Designing a minibinder against a molybdopterin synthase sulfur carrier subunit

The target was the sulfur carrier subunit of molybdopterin synthase from a Hadesarchaea archaeon. Its site combined a largely hydrophobic patch of strand, loop and helix residues with the C-terminal tail and several charged side chains.

Target sequence: MNLFRSLSQNTVMPRVRVKPGLLLTEKIGEVEIEGNTVGEILGEFERRFSRELEELELLEKGKLPPSFILLLNGRNVKLLEGERTRVKEGDLLMILPPAAGG

Starting binder, 89 residues: DLAELRALAARPDDESFERGKRLAFEIGDRRVAEWRAQGGSPENERLYRKSAWVKYLRILVSEMSKQDKDPDYGSRLLIRIADAMEAAQ

Predicted starting complex, target first:
């Protein structure tokens, strides 16, 4: 019983490669962010780069709007479980501005 | 020109996408040259070029995505133009 909790507590949270795309790369490079879900990774990204994102006028009420495209290992997270989608060590999350007018 | 880009986007195959990608970069580079000739600042050229490239690459992807009902198709094209942008730097 305690052995399983100890092993679980010793496990480092997944480190996800977060790769901003297109014009975002002018202000924000690829980073690693730890978290268990897409939502946790996205929240930390928004918090860490809030200044850069505000300078690009990309935030609505402190968050990236739902029109932003999030690709987890090439799959749109809307086709998965959205922000509740669980991530694994070494996963790639691409964050892309929406298509024109978006 | 933009009409040619849209004509390529009407065919959602790899050859048309690759040709459209090359054309988008060419149009963007032409816009940079025009902007510079009109007094655009050399120190802002890199950002201006990326903006111009993104504009025309996004038009290509947007129009081409309309030609396929696969919900992942547009996402795959977005990855490809993002990769092309990094390779062009």
């Amino acid at each position: 019983m305690n052995l399983f909790r100890s092993l679980s507590q010793n496990t480092v949270m997944p480190r996800v490669r977060v790769k901003p795309g297109l014009l975002l790369t002018e202000k924000i490079g690829e980073v690693e962010i730890e978290g268990n879900t897409v939502g946790e990774i996205l929240g930390e990204f928004e918090r860490r780069f809030s200044r850069e994102l505000e300078e690009l006028e990309l935030l609505e009420k402190g968050k990236l709007p739902p029109s932003f495209i999030l690709l987890l290992n090439g799959r749109n997270v809307k086709l998965l479980e959205g922000e509740r989608t669980r991530v694994k060590e070494g996963d790639l999350l691409m964050i892309l501005p929406p298509a024109a007018g978006g | 020109d933009l009409a040619e880009l849209r004509a390529l986007a009407a065919r959602p195959d790899d050859e048309s996408f690759e040709r459209g990608k090359r054309l988008a970069f060419e149009i963007g580079d032409r816009r940079v040259a025009e902007w510079r000739a009109q007094g655009g600042s050399p120190e802002n050229e890199r950002l201006y070029r990326k903006s111009a490239w993104v504009k025309y690459l996004r038009i290509l992807v947007s129009e081409m995505s309309k030609q396929d009902k696969d919900p992942d198709y547009g996402s795959r094209l977005l990855i490809r133009i993002a990769d092309a942008m990094e390779a062009a730097q």

All structures and effects described here came from a structural model and remain unverified predictions.

In the starting design, binder helix 3 lay against target L22, L23 and E26 and reached the tail at P98 and A99. Helix 4 covered target L22, I69, L71, M94 and L96 and formed salt bridges with K19 and R75. Each step made one or two replacements in the baseline, meaning the best design up to that point, and was compared with it. Replacements were always in the binder.

1. The first replacement was A to N at position 82, in helix 4, where alanine only grazed target L22 and M94. The variant was predicted to gain a great deal of affinity and became the baseline. N82 packed against target L22 and hydrogen-bonded to its backbone, while binder I81 lost contact with L22 and binder D83 lost its salt bridge to K19. The amide probably satisfied a backbone group that a methyl could not.

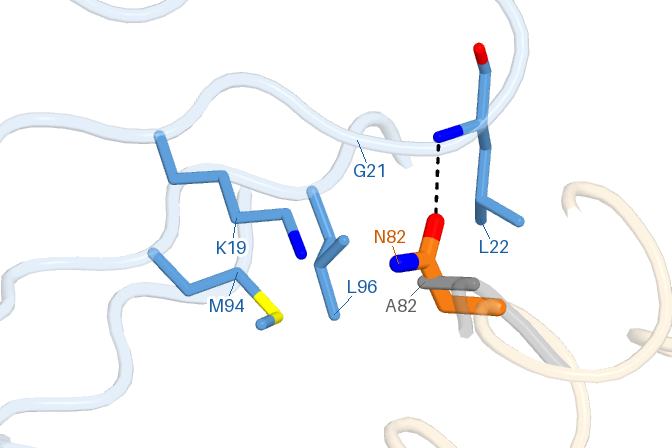
A to N at position 82 near target G21, L22 and M94, with the old side chain in gray, the new one in orange and target residues in blue. Each close-up shows one of several predicted models, with close polar atoms joined by dashes; the text follows the consensus of the predictions, so the two can differ.

2. This step combined R to Q at position 46, in helix 3, with N to Q at position 82. R46 had formed a salt bridge with target E26, and N82 had bonded to the L22 backbone. With both present, predicted binding appeared greatly diminished, and the baseline stood. Q46 hardly reached E26, and binder K50 lost a hydrogen bond to target T25. Q82 kept the backbone bond and packed on G21 and L22. Either the missing charge or the longer amide could have been responsible.

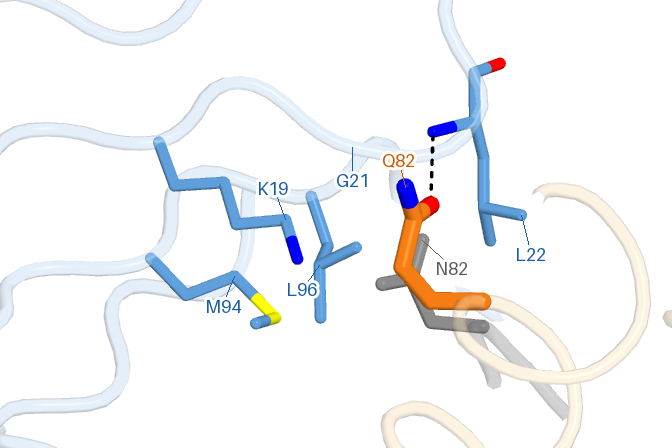
N to Q at position 82, with target G21, L22 and M94.

3. Next came V to T at position 54, in helix 3, where valine packed against target L22 and L23. With threonine, the binder was expected to bind more tightly, and the replacement was carried forward. T54 preserved that packing and added a hydrogen bond to the L23 backbone, while binder R58 and I81 gained contact with L22. Threonine is shaped much like valine, so it likely supplied a hydroxyl without spoiling the fit.

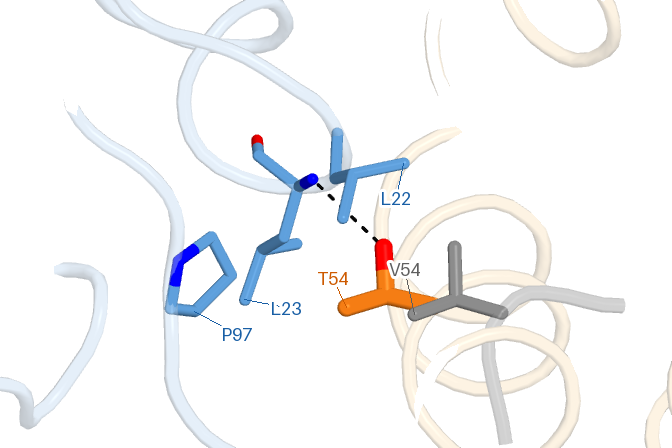
V to T at position 54, with target L22, L23 and P97.

4. I to V at position 59, in helix 3, was paired with D to H at position 72, in helix 4. I59 had brushed target A99, and D72 had formed a salt bridge with target R75. In the modelled complex the pair was strongly affinity-reducing, so it was dropped. V59 had no lasting target contact, and H72 rested against R75 and L79 without a salt bridge. Losing the charge pair was a plausible cause, although neither replacement was tested alone.

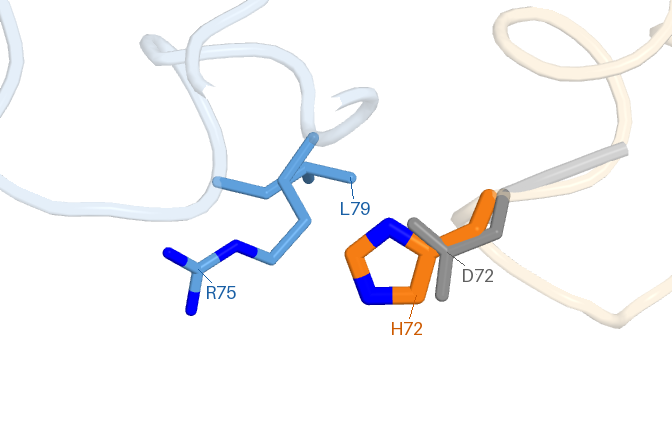
D to H at position 72, with target R75 and L79.

5. The replacements were D to E at position 14, in helix 2, and M to F at position 85, in helix 4. D14 had no persistent target contact, whereas M85 packed on target L22. This variant gained greatly in predicted affinity and became the baseline. E14 also stayed clear of the target, F85 packed on L22, and binder I81 lost its contact there. A broad, rigid ring may have covered the leucine better than flexible methionine, but this step could not divide the credit.

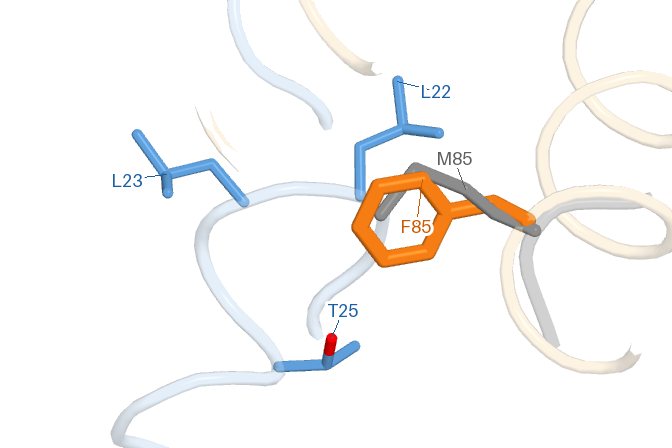
M to F at position 85, with target L22, L23 and T25.

6. R to M at position 46 was made together with T to E at position 54. R46 had paired with target E26, while T54 touched target L22, L23 and P97 and bonded to the L23 backbone. In their presence, computed binding appeared sharply diminished, and neither was kept. M46 lost hold of the target. E54 retained the leucine contacts and a backbone bond but not P97, and binder K55 came away from target A100. The lost salt bridge, a charge placed among leucines, or both may explain the result.

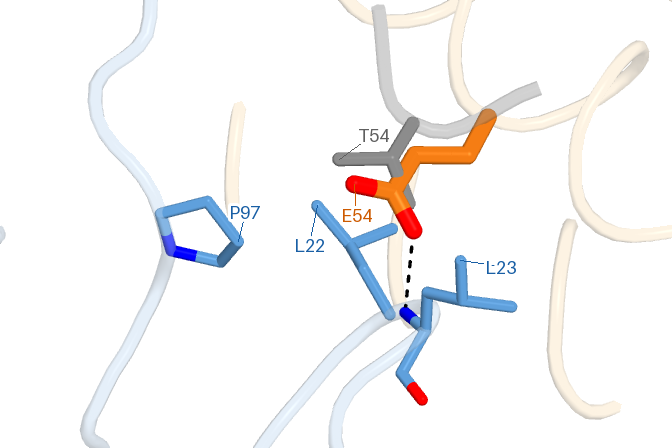
T to E at position 54, with target L22, L23 and P97.

7. T to I at position 54 was tried alone, again changing the residue that bonded to the target L23 backbone. With isoleucine, the binder was expected to bind far less tightly, so threonine stayed. I54 still packed on L22 and L23 but had neither the hydrogen bond nor the P97 contact. Binder K55 also left target A100, and R58 left L22. Together with the valine comparison, this suggested that the position favored a small side chain with a hydroxyl over a purely hydrophobic one.

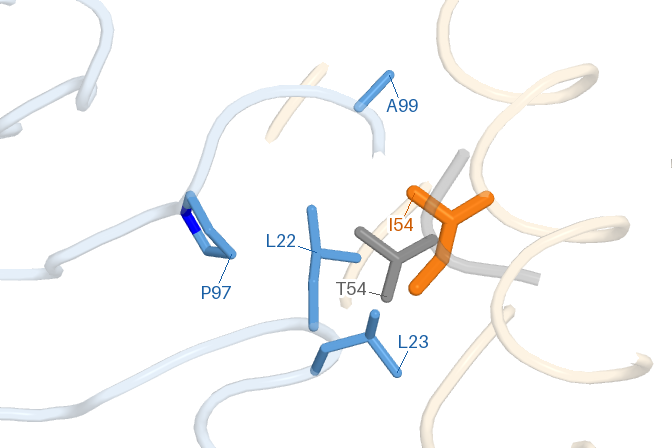
T to I at position 54, with target L22, L23, P97 and A99.

8. F to A at position 85 removed the ring that lay against target L22. For the modelled complex this was a large affinity-reducing change, and it was discarded. A85 scarcely reached L22, and binder T54 lost contact with target P97. A methyl group was probably too small to cover the leucine. Because E14 was still present, the step showed that F85 mattered in its own right.

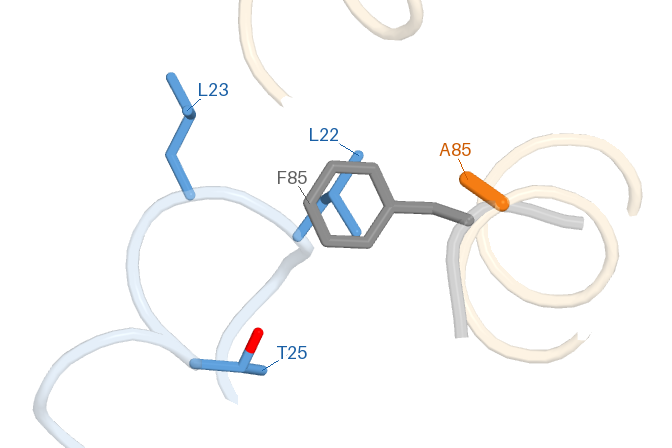
F to A at position 85, with target L22, L23 and T25.

9. S to L at position 51, in helix 3, changed a serine that made only glancing contact with target L23. The variant was predicted to keep about the same affinity, and the baseline was unchanged. L51 did pack against L23, so an added hydrophobic contact brought no evident benefit. The contacts alone did not explain why.

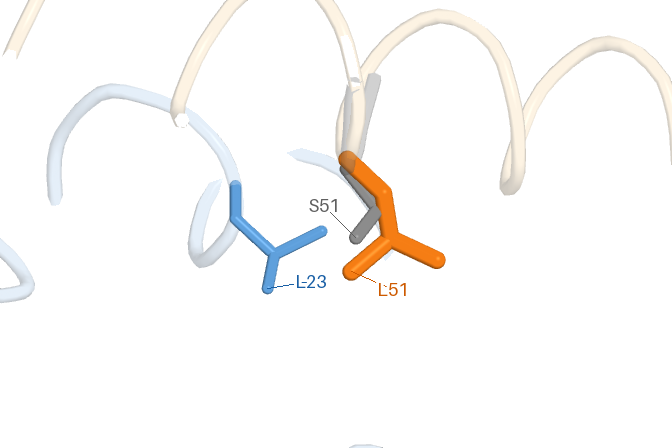
S to L at position 51, with target L23.

10. N to G at position 82 removed the side chain that bonded to the target L22 backbone and, in this baseline, packed on target L96. With glycine present, predicted binding appeared greatly diminished, and N82 was retained. The model could not place this binder reliably, so no new contacts could be described. Glycine offers no amide side chain and tends to destabilize helices, and either effect may have contributed.

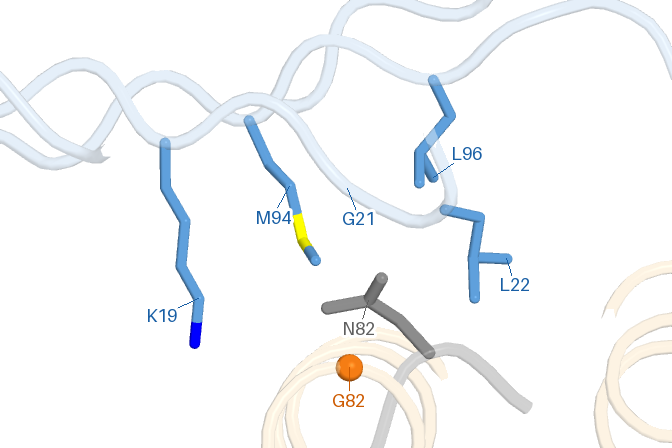
N to G at position 82, with target G21, L22, M94 and L96.

11. The next replacement was R to H at position 58, in helix 3. Arginine had packed on target L22, P98 and A99 and hydrogen-bonded to the P97 backbone. With histidine, the binder was expected to bind about as tightly, and the baseline stood. H58 kept only the P98 and A99 contacts, and binder T54 lost touch with P97. Packing against the tail was apparently enough here, even without the hydrogen bond.

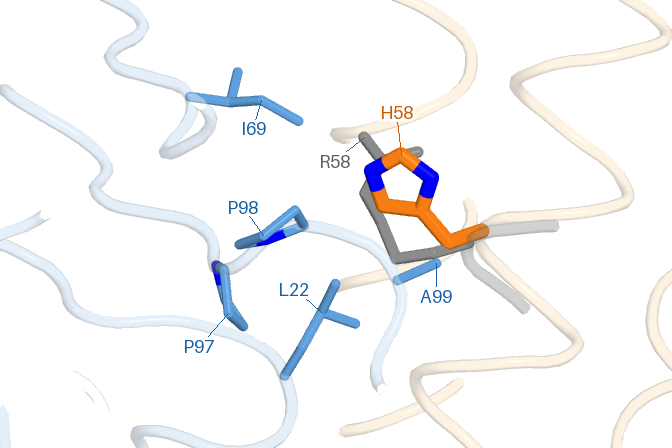
R to H at position 58, with target L22, P97, P98 and A99.

12. D to E at position 72 lengthened the acidic partner of target R75. In the computed complex the change was roughly affinity-neutral, and it was not adopted. E72 kept the salt bridge and also touched target L79, while binder S75 lost contact with target L71. Read alongside step 4, this suggested that charge counted for more than length at this position.

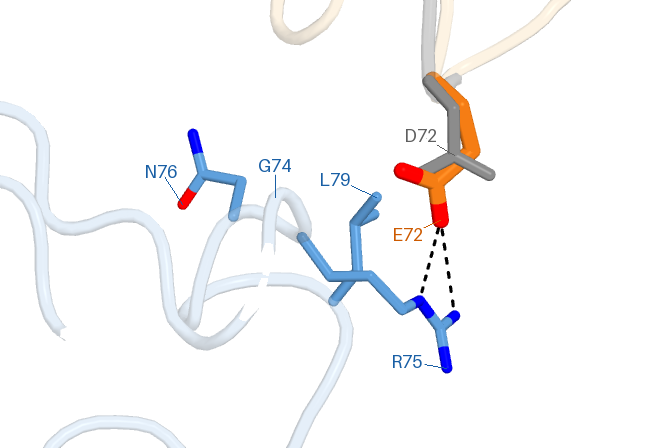
D to E at position 72, with target R75, N76 and L79.

13. L to I at position 47, in helix 3, altered a side chain resting against target E26. The variant's predicted affinity stayed much the same, so leucine remained. I47 packed on E26 as well, and binder K55 picked up a contact with target G102. This contact with a charged residue seemed indifferent to how the side chain branched.

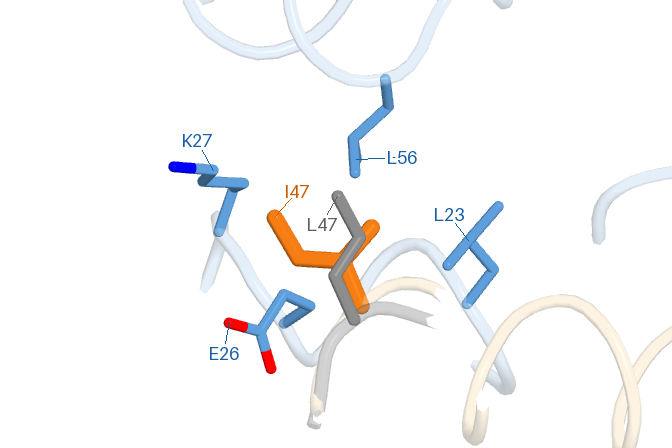
L to I at position 47, with target L23, E26 and L56.

14. R to H at position 6, in helix 1, replaced an arginine that hydrogen-bonded to the backbone of G102, the target's last residue. In the presence of histidine, modelled binding appeared essentially unaffected, and the baseline was kept. H6 made no sustained contact with the target. Chain ends are often mobile, which may be why a bond to this one was worth little.

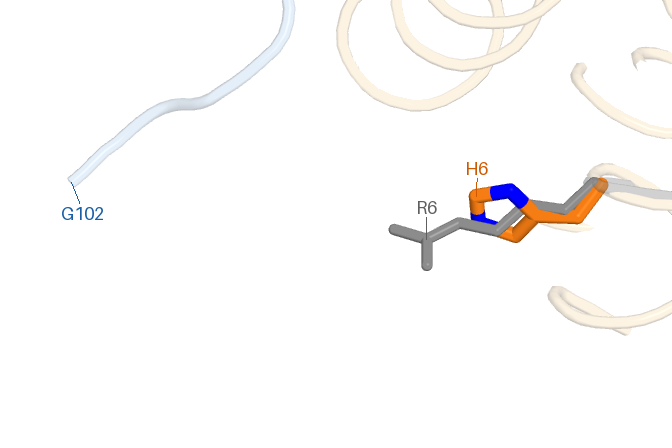
R to H at position 6, with target G102.

15. K to M at position 55, in helix 3, changed a lysine that packed on target A100. With methionine, the binder was expected to bind much less tightly, and the replacement was rejected. No dependable bound arrangement emerged, so the cause remained uncertain. The positive charge may have suited the nearby C-terminal carboxylate of the target, or helped the binder's own fold, but the contacts established neither.

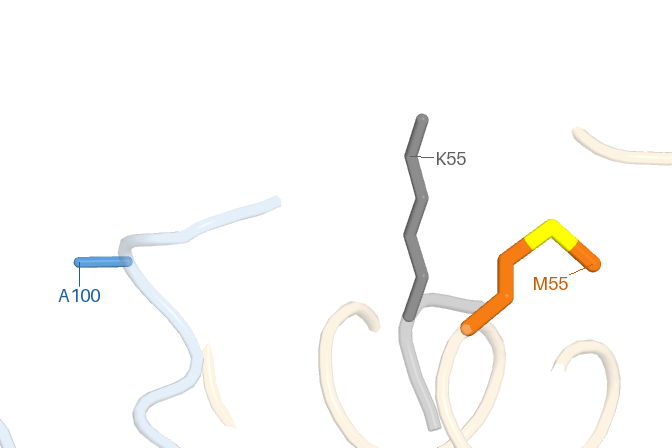
K to M at position 55, with target A100.

16. L to A at position 47 shortened the side chain lying against target E26. For the modelled complex this was close to affinity-neutral, and the baseline did not change. A47 still touched E26, although binder K55 lost contact with target A100. Leucine, isoleucine and alanine all performed similarly, so bulk seemed unimportant here. The result also suggested that step 15 had cost more than the A100 contact alone.

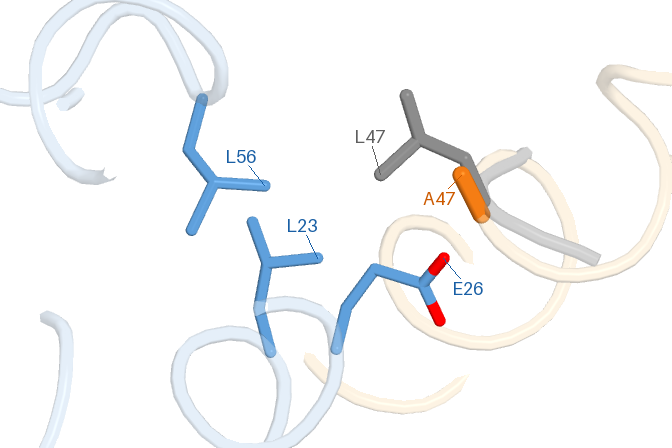
L to A at position 47, with target L23, E26 and L56.

17. S to M at position 51 returned to the serine that skimmed target L23. This variant was predicted to hold roughly the same affinity and was not carried forward. M51 packed on L23, as leucine had in step 9. The position evidently had room for larger hydrophobic side chains but offered little reward for them.

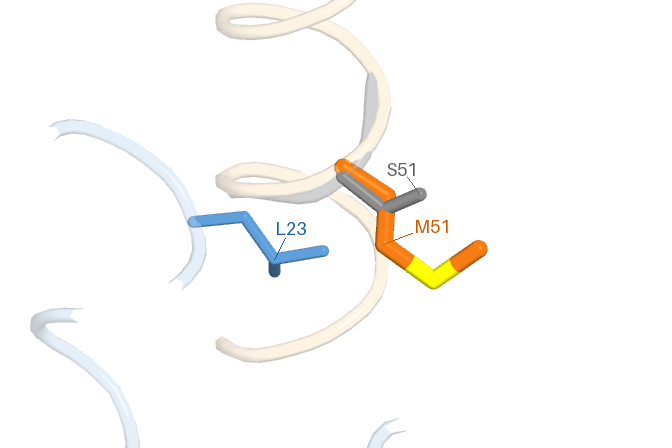
S to M at position 51, with target L23.

18. F to L at position 85 put an aliphatic side chain in place of the ring on target L22. With leucine present, predicted binding appeared greatly diminished, and phenylalanine stayed. L85 still packed on L22, and binder K50 gained contacts with target L23 and T25. However, binder T54 lost its L23 backbone bond and its P97 contact, and K55 left A100. The ring may therefore have helped seat helix 3 as well as covering L22.

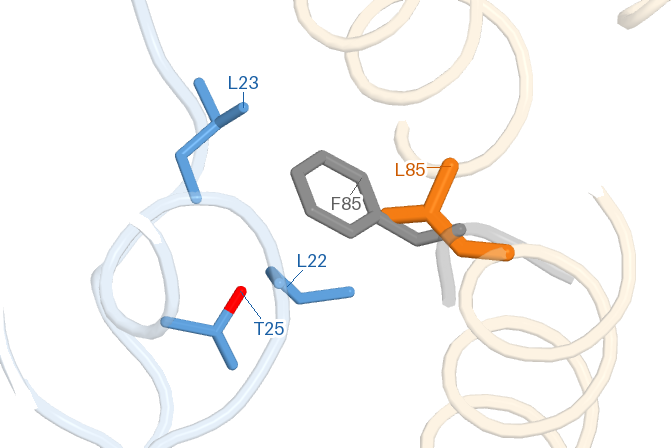
F to L at position 85, with target L22, L23 and T25.

The best design overall was the baseline established in step 5, which carried E14, T54, N82 and F85. It was predicted to bind far more tightly than the starting design, and its interface was modelled with confidence.

Final binder: DLAELRALAARPDEESFERGKRLAFEIGDRRVAEWRAQGGSPENERLYRKSAWTKYLRILVSEMSKQDKDPDYGSRLLIRINDAFEAAQ

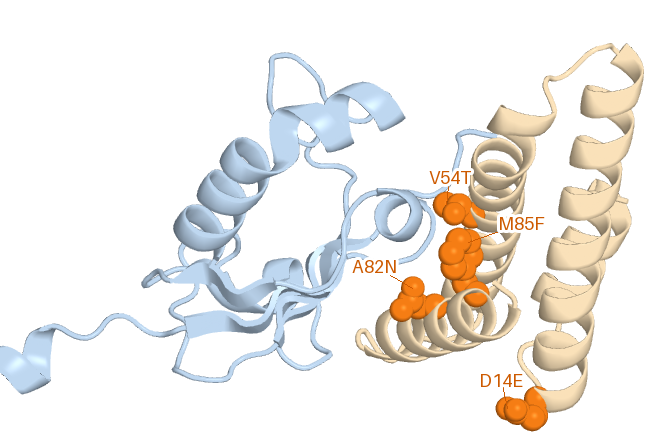
The whole final complex, with the target in pale blue, the binder in pale orange and the side chains that differ from the start as orange spheres.

The predictions favored a binder that addressed both the side chains and the backbone of target L22 and L23. That meant a small hydroxyl-bearing residue at binder position 54, asparagine at 82 and an aromatic ring at 85. Around this center, binder L78 and I79 covered target I69, L96 and L71, and E86 paired with K19, though none of these was varied. The predictions also favored lysine at 55, for unclear reasons, and seemed to favor arginine at 46 opposite target E26 and either acid at 72 opposite R75. The evidence for needing those charge pairs came only from double replacements.

Binder positions 6, 47, 51 and 58 tolerated the alternatives tried, with no predicted gain. The choices the predictions disfavored were valine or isoleucine at 54, alanine or glycine at 82, alanine or leucine at 85, methionine at 55 and, more tentatively, removal of the charges facing target E26 and R75.